Scientist: The target is a DUF2057 family protein from Psychromonas: MKITGLLLSLAISPLAFSGEIIANNGISVLAVNGVKVESSFLSDNTIEVKDGKQQIAVRFSKKFDIDDNRFTESRPFLLNVDVNGKTTISTDKMYSAVQAGQKIQAGLNWYVTNDNGKYQVENPTELHGNGLLPYSDIEALIADTNRDNNIDVSSGTVKKVTTNSLIDEYRAATVEQKKQFKIWLINNETR

The starting minibinder is: SQIERALAELGLTPERSPEGEVSFQLDPEKRERLSDDVVVALLVIAGLVAGVSKEATREAARELFPELSDEQFDFLYARGRALLNEFRARNPGQ

Modelled complex:
């Protein structure tokens, strides 16, 4: 079998609408639609996501001075973000650990900047973890919070695939993609 | 102590050498569930509890994660210290 993700990524118009989330200035993206962002120690301030409404978990963390005792970190927040092309998440400006602590205690405001302009995120949901490492299992914490708020991000938009949309995707597919889809159909037709 | 129990629940168990030195062993199964930055923060907390210097903790972290920069370690050291201080504030006497 010779299928590569690279060949699929070169195919077609659905990839032309891939959005990006950009977070900097002490902001980390922890999860997209309840799925944690896998990271290493290499900072990645840009995350590819689909355009449209996405649930994004973020946190502010900053070490302000050379002195390691000046560390400030917020709780994570769940944000409903309209992703449209390059989409930057920002929060209130913080110039010192004391000011950051005061703003975190008062409640952080979150802002989104995309191709349509800048807006303030409405009703951010603060996550509350427990224990020594309260946010080490961010997926479980988000899932519990969404359940408590009757939010279902995994099926948040239950779209019926229209016949036209499916046909258009099939028509645009490469010969190899069409072949693999036909094989899948044969293997799953009796269901 | 409550700190040692919390560390054990996260997979980090103390061991004492015959010379009296304390080290921590990380449960491999629980390690797989933790991101690398969380593992370093855990190592930092364990080192602080055991009285290990920042430089010794950095060397141990770099042995586990050779690509860890000094800046990344300094950030995670500060986070680990803050987490420990916050935990002690919630659990006085620890």
């Amino acid at each position: 079998m010779k299928i590569t993700g690279l060949l699929l990524s070169l195919a077609i118009s659905p990839l032309a609408f891939s959005g990006e989330i950009i977070a900097n200035n002490g902001i980390s993206v922890l999860a997209v639609n309840g799925v944690k962002v896998e990271s290493s120690f290499l900072s990645d301030n840009t995350i590819e996501v689909k355009d449209g409404k996405q649930q994004i978990a973020v946190r502010f963390s900053k070490k302000f001075d050379i002195d390691d005792n000046r560390f400030t970190e917020s709780r994570p927040f769940l944000l409903n973000v309209d992703v449209n092309g390059k989409t930057t998440i920002s929060t209130d400006k913080m110039y010192s650990a004391v000011q950051a602590g005061q703003k975190i205690q008062a409640g952080l405001n979150w802002y989104v900047t995309n191709d349509n302009g800048k807006y303030q995120v409405e009703n951010p949901t603060e996550l509350h973890g427990n224990g020594l490492l309260p946010y080490s299992d961010i997926e479980a914490l988000i899932a519990d919070t969404n359940r408590d708020n009757n939010i279902d991000v995994s099926s948040g938009t239950v779209k019926k695939v229209t016949t036209n949309s499916l046909i258009d995707e099939y028509r645009a597919a490469t010969v190899e993609q069409k072949k693999q889809f036909k094989i899948w159909l044969i293997n799953n037709e009796t269901r | 102590s409550q700190i040692e129990r919390a560390l054990a629940e996260l997979g980090l168990t103390p061991e004492r050498s015959p010379e009296g030195e304390v080290s921590f062993q990380l449960d491999p199964e629980k390690r797989e569930r933790l991101s690398d930055d969380v593992v370093v923060a855990l190592l930092v907390i364990a080192g602080l509890v055991a009285g290990v210097s920042k430089e010794a903790t950095r060397e141990a972290a770099r042995e586990l994660f050779p690509e860890l920069s000094d800046e990344q370690f300094d950030f995670l050291y500060a986070r680990g210290r803050a987490l420990l201080n916050e935990f002690r504030a919630r659990n006085p006497g620890q």

Colleague: All structures and binding changes here are computed predictions, not measurements.

Scientist: Are the binder swaps L68→H, R81→M and R90→K predicted to strengthen or weaken binding?

Colleague: To weaken it greatly. Loop residue L68 packs against target F41, but the more polar histidine doesn't, and binder D36, F65 and Q72 also leave that ring as the pose shifts. In helix 5, M81 touches target N69 without arginine's hydrogen bond, and K90 bonds to the target backbone at G129 instead of G131. The starting design remains the current lead.

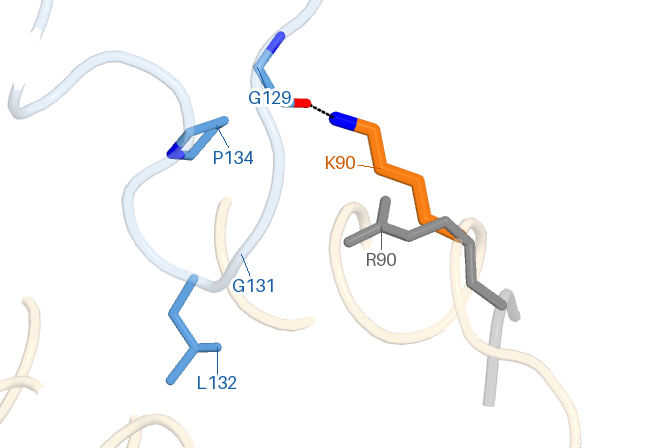
R90→K near target G129, G131, L132 and P134, with the old side chain gray, the new one orange and target residues blue. Only one of the repeated predictions is pictured each time, with dashes for its possible hydrogen bonds; a bond that most other predictions lack is treated as absent in the text.

Scientist: What do D37→E and E63→A do to affinity?

Colleague: They raise predicted affinity. In helix 3, D37 only grazes target F41, while the longer glutamate packs against it. Position 63, in helix 4, makes no stable contact either way. Binder Y77 and R81 also gain packing on target D68. The extra reach may help, though neither swap appears alone. Both go into the current lead.

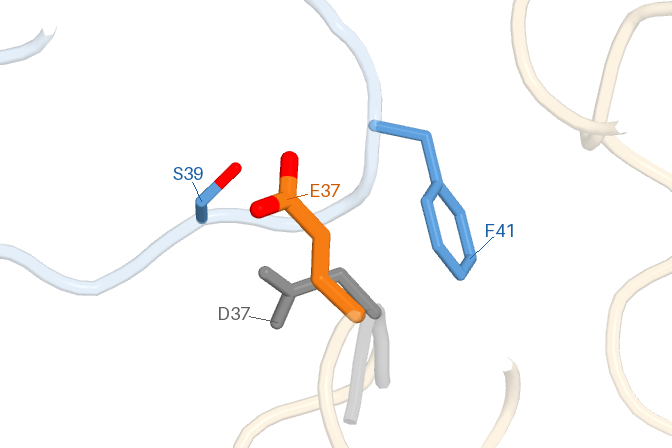
D37→E beside target S39 and F41.

Scientist: What is the expected effect of F75→L with L83→V?

Colleague: Much weaker binding is expected. Both sit in helix 5, where F75 spreads across target S61, K62, K63 and F71. Leucine keeps only F71, suggesting that this strand surface suits a broad ring. V83 packs on target L132 and L133, which L83 merely brushes, but the pose moves and binder R81 loses its hydrogen bond to target N69.

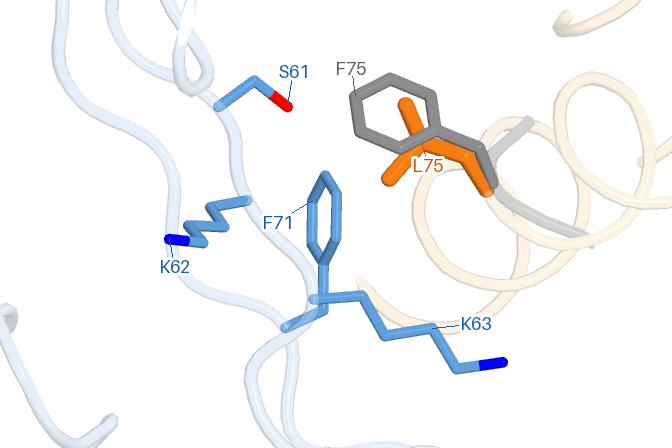
F75→L with target S61, K62, K63 and F71.

Scientist: Do E67→D and L68→R strengthen or weaken binding?

Colleague: They're predicted to weaken it. Both original loop residues touch target F41, and neither replacement does. Binder D36, V40 and F65 lose it too, although F75 picks it up. Aspartate may be too short, and arginine is probably a poor substitute for leucine in a hydrophobic cluster.

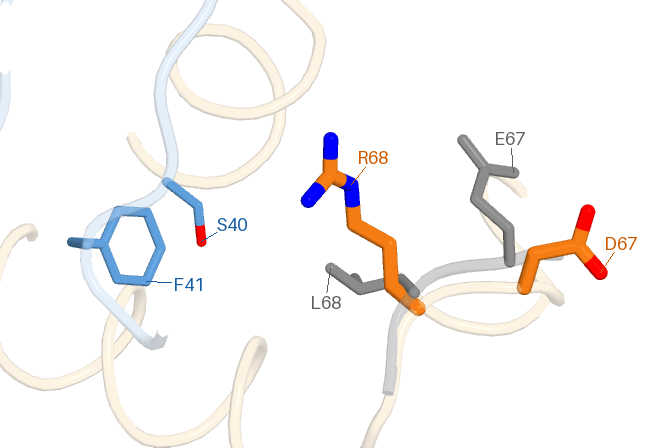
E67→D and L68→R near target S40 and F41.

Scientist: How does affinity respond to E37→V, L84→M and R90→G?

Colleague: Predicted affinity falls sharply, with no reliable pose to inspect. In the current lead, E37 rests on target F41, R90 hydrogen-bonds to the backbone of target G131, and L84 in helix 5 has no lasting target contact. Valine has less reach, and glycine removes the bonding side chain and may loosen the helix, but the blame can't be divided.

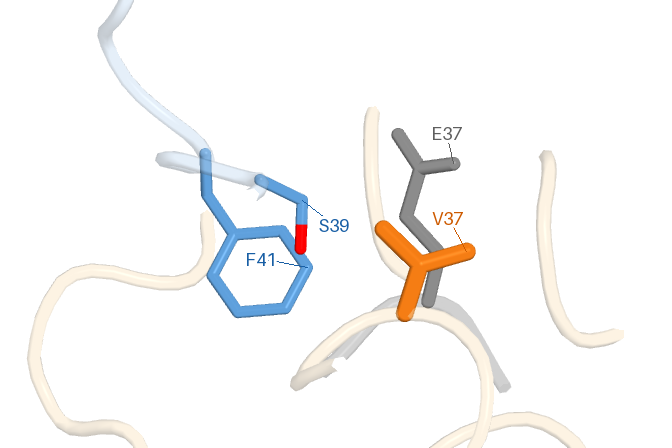
E37→V beside target S39 and F41.

Scientist: What should I expect from L10→E and L76→P?

Colleague: A large expected loss of binding. In helix 1, E10 keeps leucine's packing on target L133 and adds a hydrogen bond to target S136. But P76 gives up leucine's contact with target F41, the pose shifts, and binder Y77, A78 and R81 come off target D68. Proline lacks the backbone NH a helix needs, so it may distort helix 5.

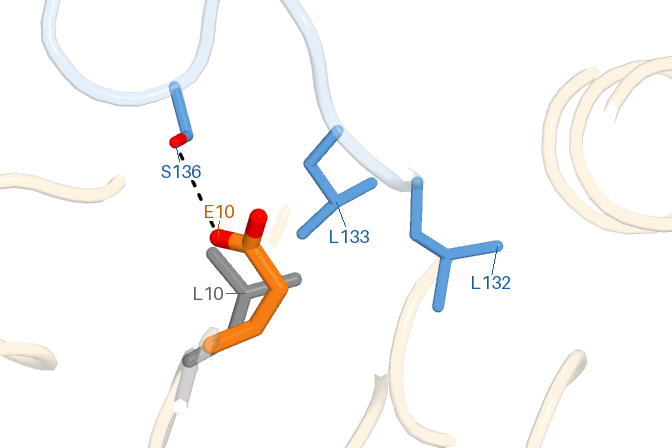
L10→E with target L132, L133 and S136, the old binder overlaid on the new pose.

Scientist: Is binding stronger or weaker with L10→F and L84→G?

Colleague: Far weaker, the model predicts, and it can't place the binder with confidence. Phenylalanine keeps position 10 hydrophobic, which in principle suits its partner, target L133. L84 isn't a steady contact, but flexible glycine could destabilize helix 5 or its packing within the binder. That explanation remains an inference.

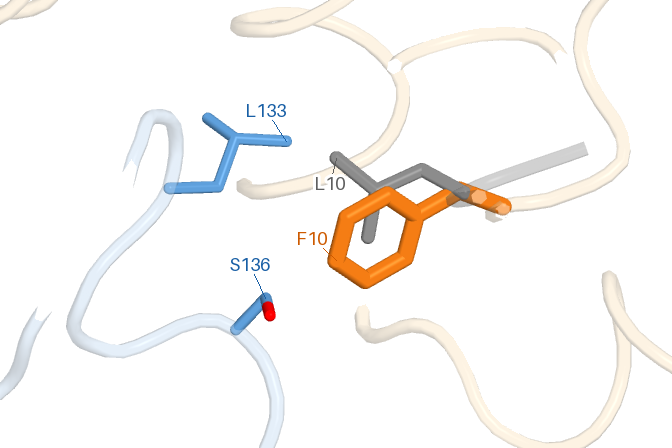
L10→F near target L133 and S136, the variant overlaid on the earlier pose.

Scientist: What happens to affinity with L7→R, D36→N and L68→F?

Colleague: It drops steeply in the prediction, leaving no dependable pose. In the current lead, L7 in helix 1 lies against target L132, while D36 in helix 3 and L68 meet target F41. Arginine brings charge to a hydrophobic contact, and phenylalanine could crowd the loop. The asparagine swap is chemically milder.

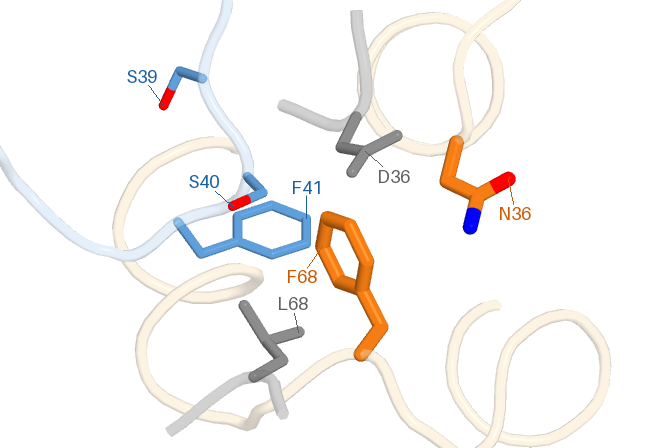
D36→N and L68→F near target S39, S40 and F41, the variant overlaid on the earlier pose.

Scientist: Briefly, what is the expected effect of L42→R and F87→Q?

Colleague: Greatly diminished binding is expected, and no convincing complex emerges. L42 in helix 3 normally packs on target L133, and F87 in helix 5 on target G131 and L132. Both replacements are polar, so they probably cover this greasy target loop poorly.

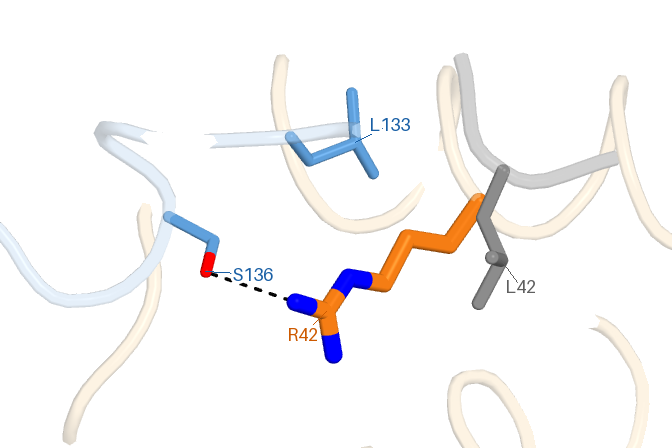
L42→R beside target L133 and S136.

Scientist: Would E37→D, V40→I and A41→L strengthen or weaken binding?

Colleague: They're predicted to weaken it substantially. Along helix 3, D37 still contacts target F41, I40 loses valine's contact with it, and L41 newly reaches target L133. The pose shifts, breaking the salt bridge between binder K54 and target D68. Position 37 simply returns to its starting residue, so I suspect the added bulk at 40 and 41.

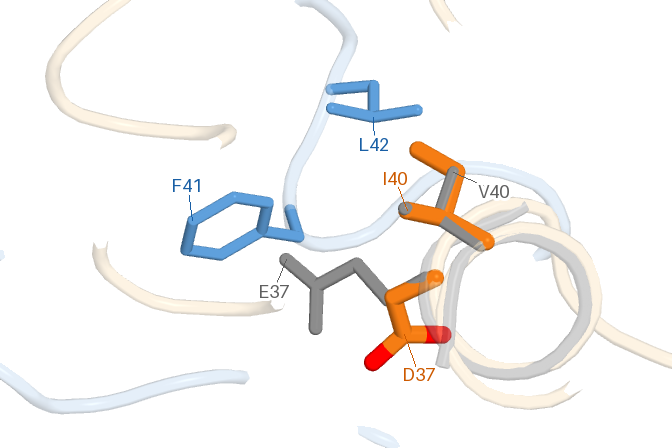
E37→D and V40→I with target F41 and L42, the old binder overlaid on the new pose.

Scientist: What do E67→R and F87→W do to affinity?

Colleague: They lower predicted affinity. R67 loses glutamate's contact with target F41. W87 retains target L132 but not G131, so the larger ring may fit that loop less closely than phenylalanine. Binder I3 gains target L132, while binder R81 stops packing on target D68.

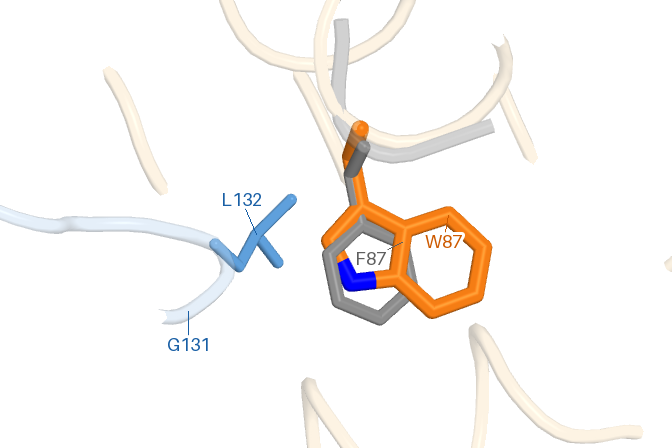
F87→W beside target G131 and L132.

Scientist: What's the expectation for L7→V with R81→P?

Colleague: Binding is expected to suffer badly, and the pose becomes uncertain. Valine shortens the side chain that meets target L132. R81 packs on target D68 and hydrogen-bonds to target N69, whereas proline can't donate that bond and may kink helix 5.

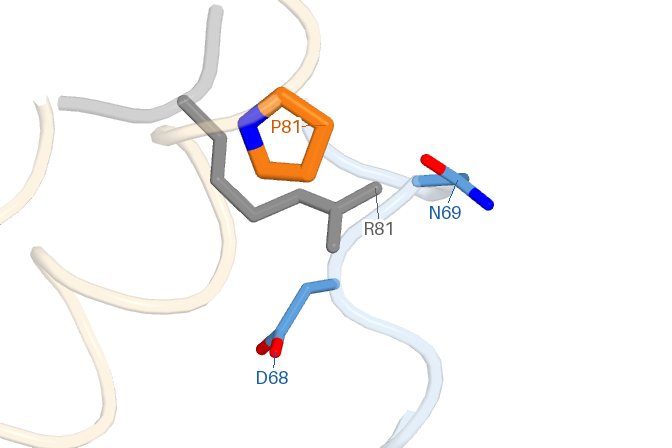
R81→P near target D68 and N69, the variant overlaid on the earlier pose.

Scientist: Do L10→Y, R33→K and A82→F strengthen or weaken binding?

Colleague: They're predicted to strengthen it. Y10 keeps the packing on target L133 and adds a hydrogen bond to its backbone. In helix 5, A82 reaches only target F71, while phenylalanine extends over F71, T72 and E73. In helix 2, K33 drops arginine's faint contact with target K36.

The new rings plausibly outweigh the contacts lost, including those of binder E37 and V40 with target F41, though no swap is isolated. Tyrosine's fit also points toward L84→G as the trouble in the L10→F design. All three swaps join the current lead.

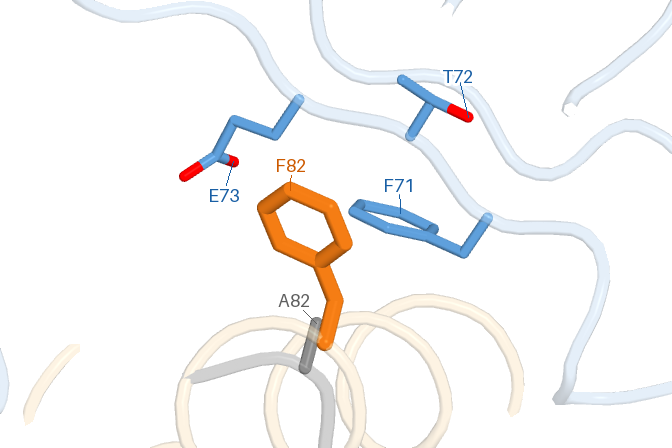
A82→F with target F71, T72 and E73.

Scientist: How do F75→K and L83→P affect affinity?

Colleague: Predicted affinity falls a long way. F75 now covers target L42, S61 and F71, and lysine, like leucine earlier, keeps only F71. Position 83 hardly touches the target before or after, but proline may disrupt helix 5. The salt bridge from binder K54 to target D68 disappears as well.

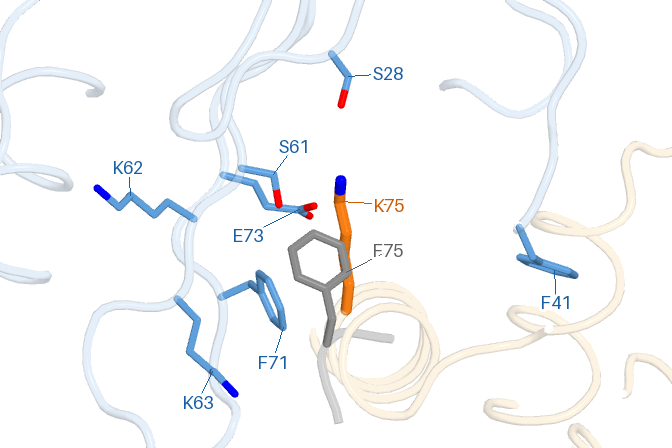
F75→K among target S28, F41, S61, K62, K63, F71 and E73.

Scientist: What is the expected effect of I45→F and K54→E?

Colleague: They're expected to diminish binding. In helix 3, F45 adds target L133 to isoleucine's contact with L132, and binder E37 gains a salt bridge to target R59. However, E54 in helix 4 loses lysine's salt bridge to target D68, and binder Y77 and A78 leave that residue too. Reversing the charge near an aspartate is the likelier cause.

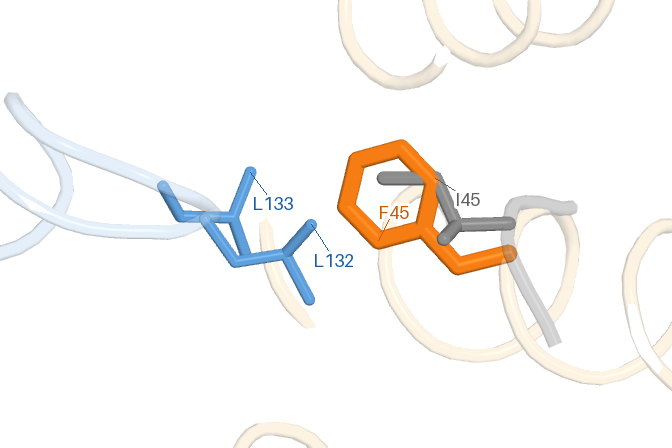
I45→F beside target L132 and L133.

Scientist: Is binding strengthened or weakened by D36→N, V38→D and A41→N?

Colleague: Neither; predicted binding stays about the same. In helix 3, N36 packs on target F41 as aspartate does, D38 adds target L133 to valine's contact with S136, and N41, like alanine, only skims L133. The pose shifts, and binder E37 and V40 regain target F41 without a clear benefit. These positions seem to tolerate small polar residues, but the current lead stays.

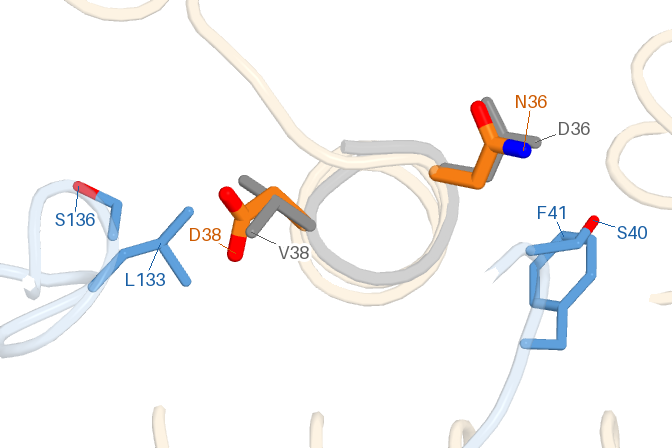
D36→N and V38→D with target S40, F41, L133 and S136.

Scientist: Which design comes out best overall?

Colleague: The one carrying L10→Y, R33→K, D37→E, E63→A and A82→F. It has a confidently modelled interface and is predicted to bind far better than the starting design: SQIERALAEYGLTPERSPEGEVSFQLDPEKREKLSDEVVVALLVIAGLVAGVSKEATREAARALFPELSDEQFDFLYARGRFLLNEFRARNPGQ

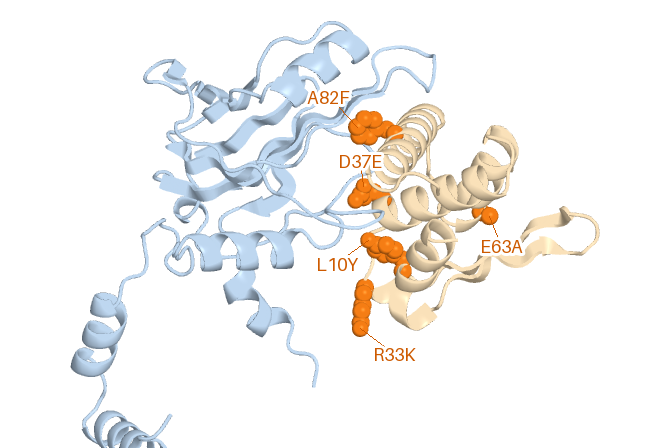
The whole final complex, with the target pale blue, the binder pale orange and side chains that differ from the start as orange spheres.

Scientist: What does this target want from a binder?

Colleague: The predictions favor hydrophobic cover for two target loops. Binder F65, L68 and L76 gather around target F41, helped by D36 and Q72. Binder A6, L7, L42, I45 and F87 cover target L132 and L133, with Y10 adding both packing and a backbone hydrogen bond.

On the target strands around F71, they favor aromatic rings at binder positions 75 and 82. The polar contacts worth keeping are binder K54 with target D68, R79 with E73, R81 with N69, and R90 with the G131 backbone.

Since the swaps all come in groups, individual preferences are inferred. The predictions argue against charges at binder positions 7, 42 and 68, losing the ring at 75, replacing F87, making 54 acidic, and putting proline or glycine into helix 5.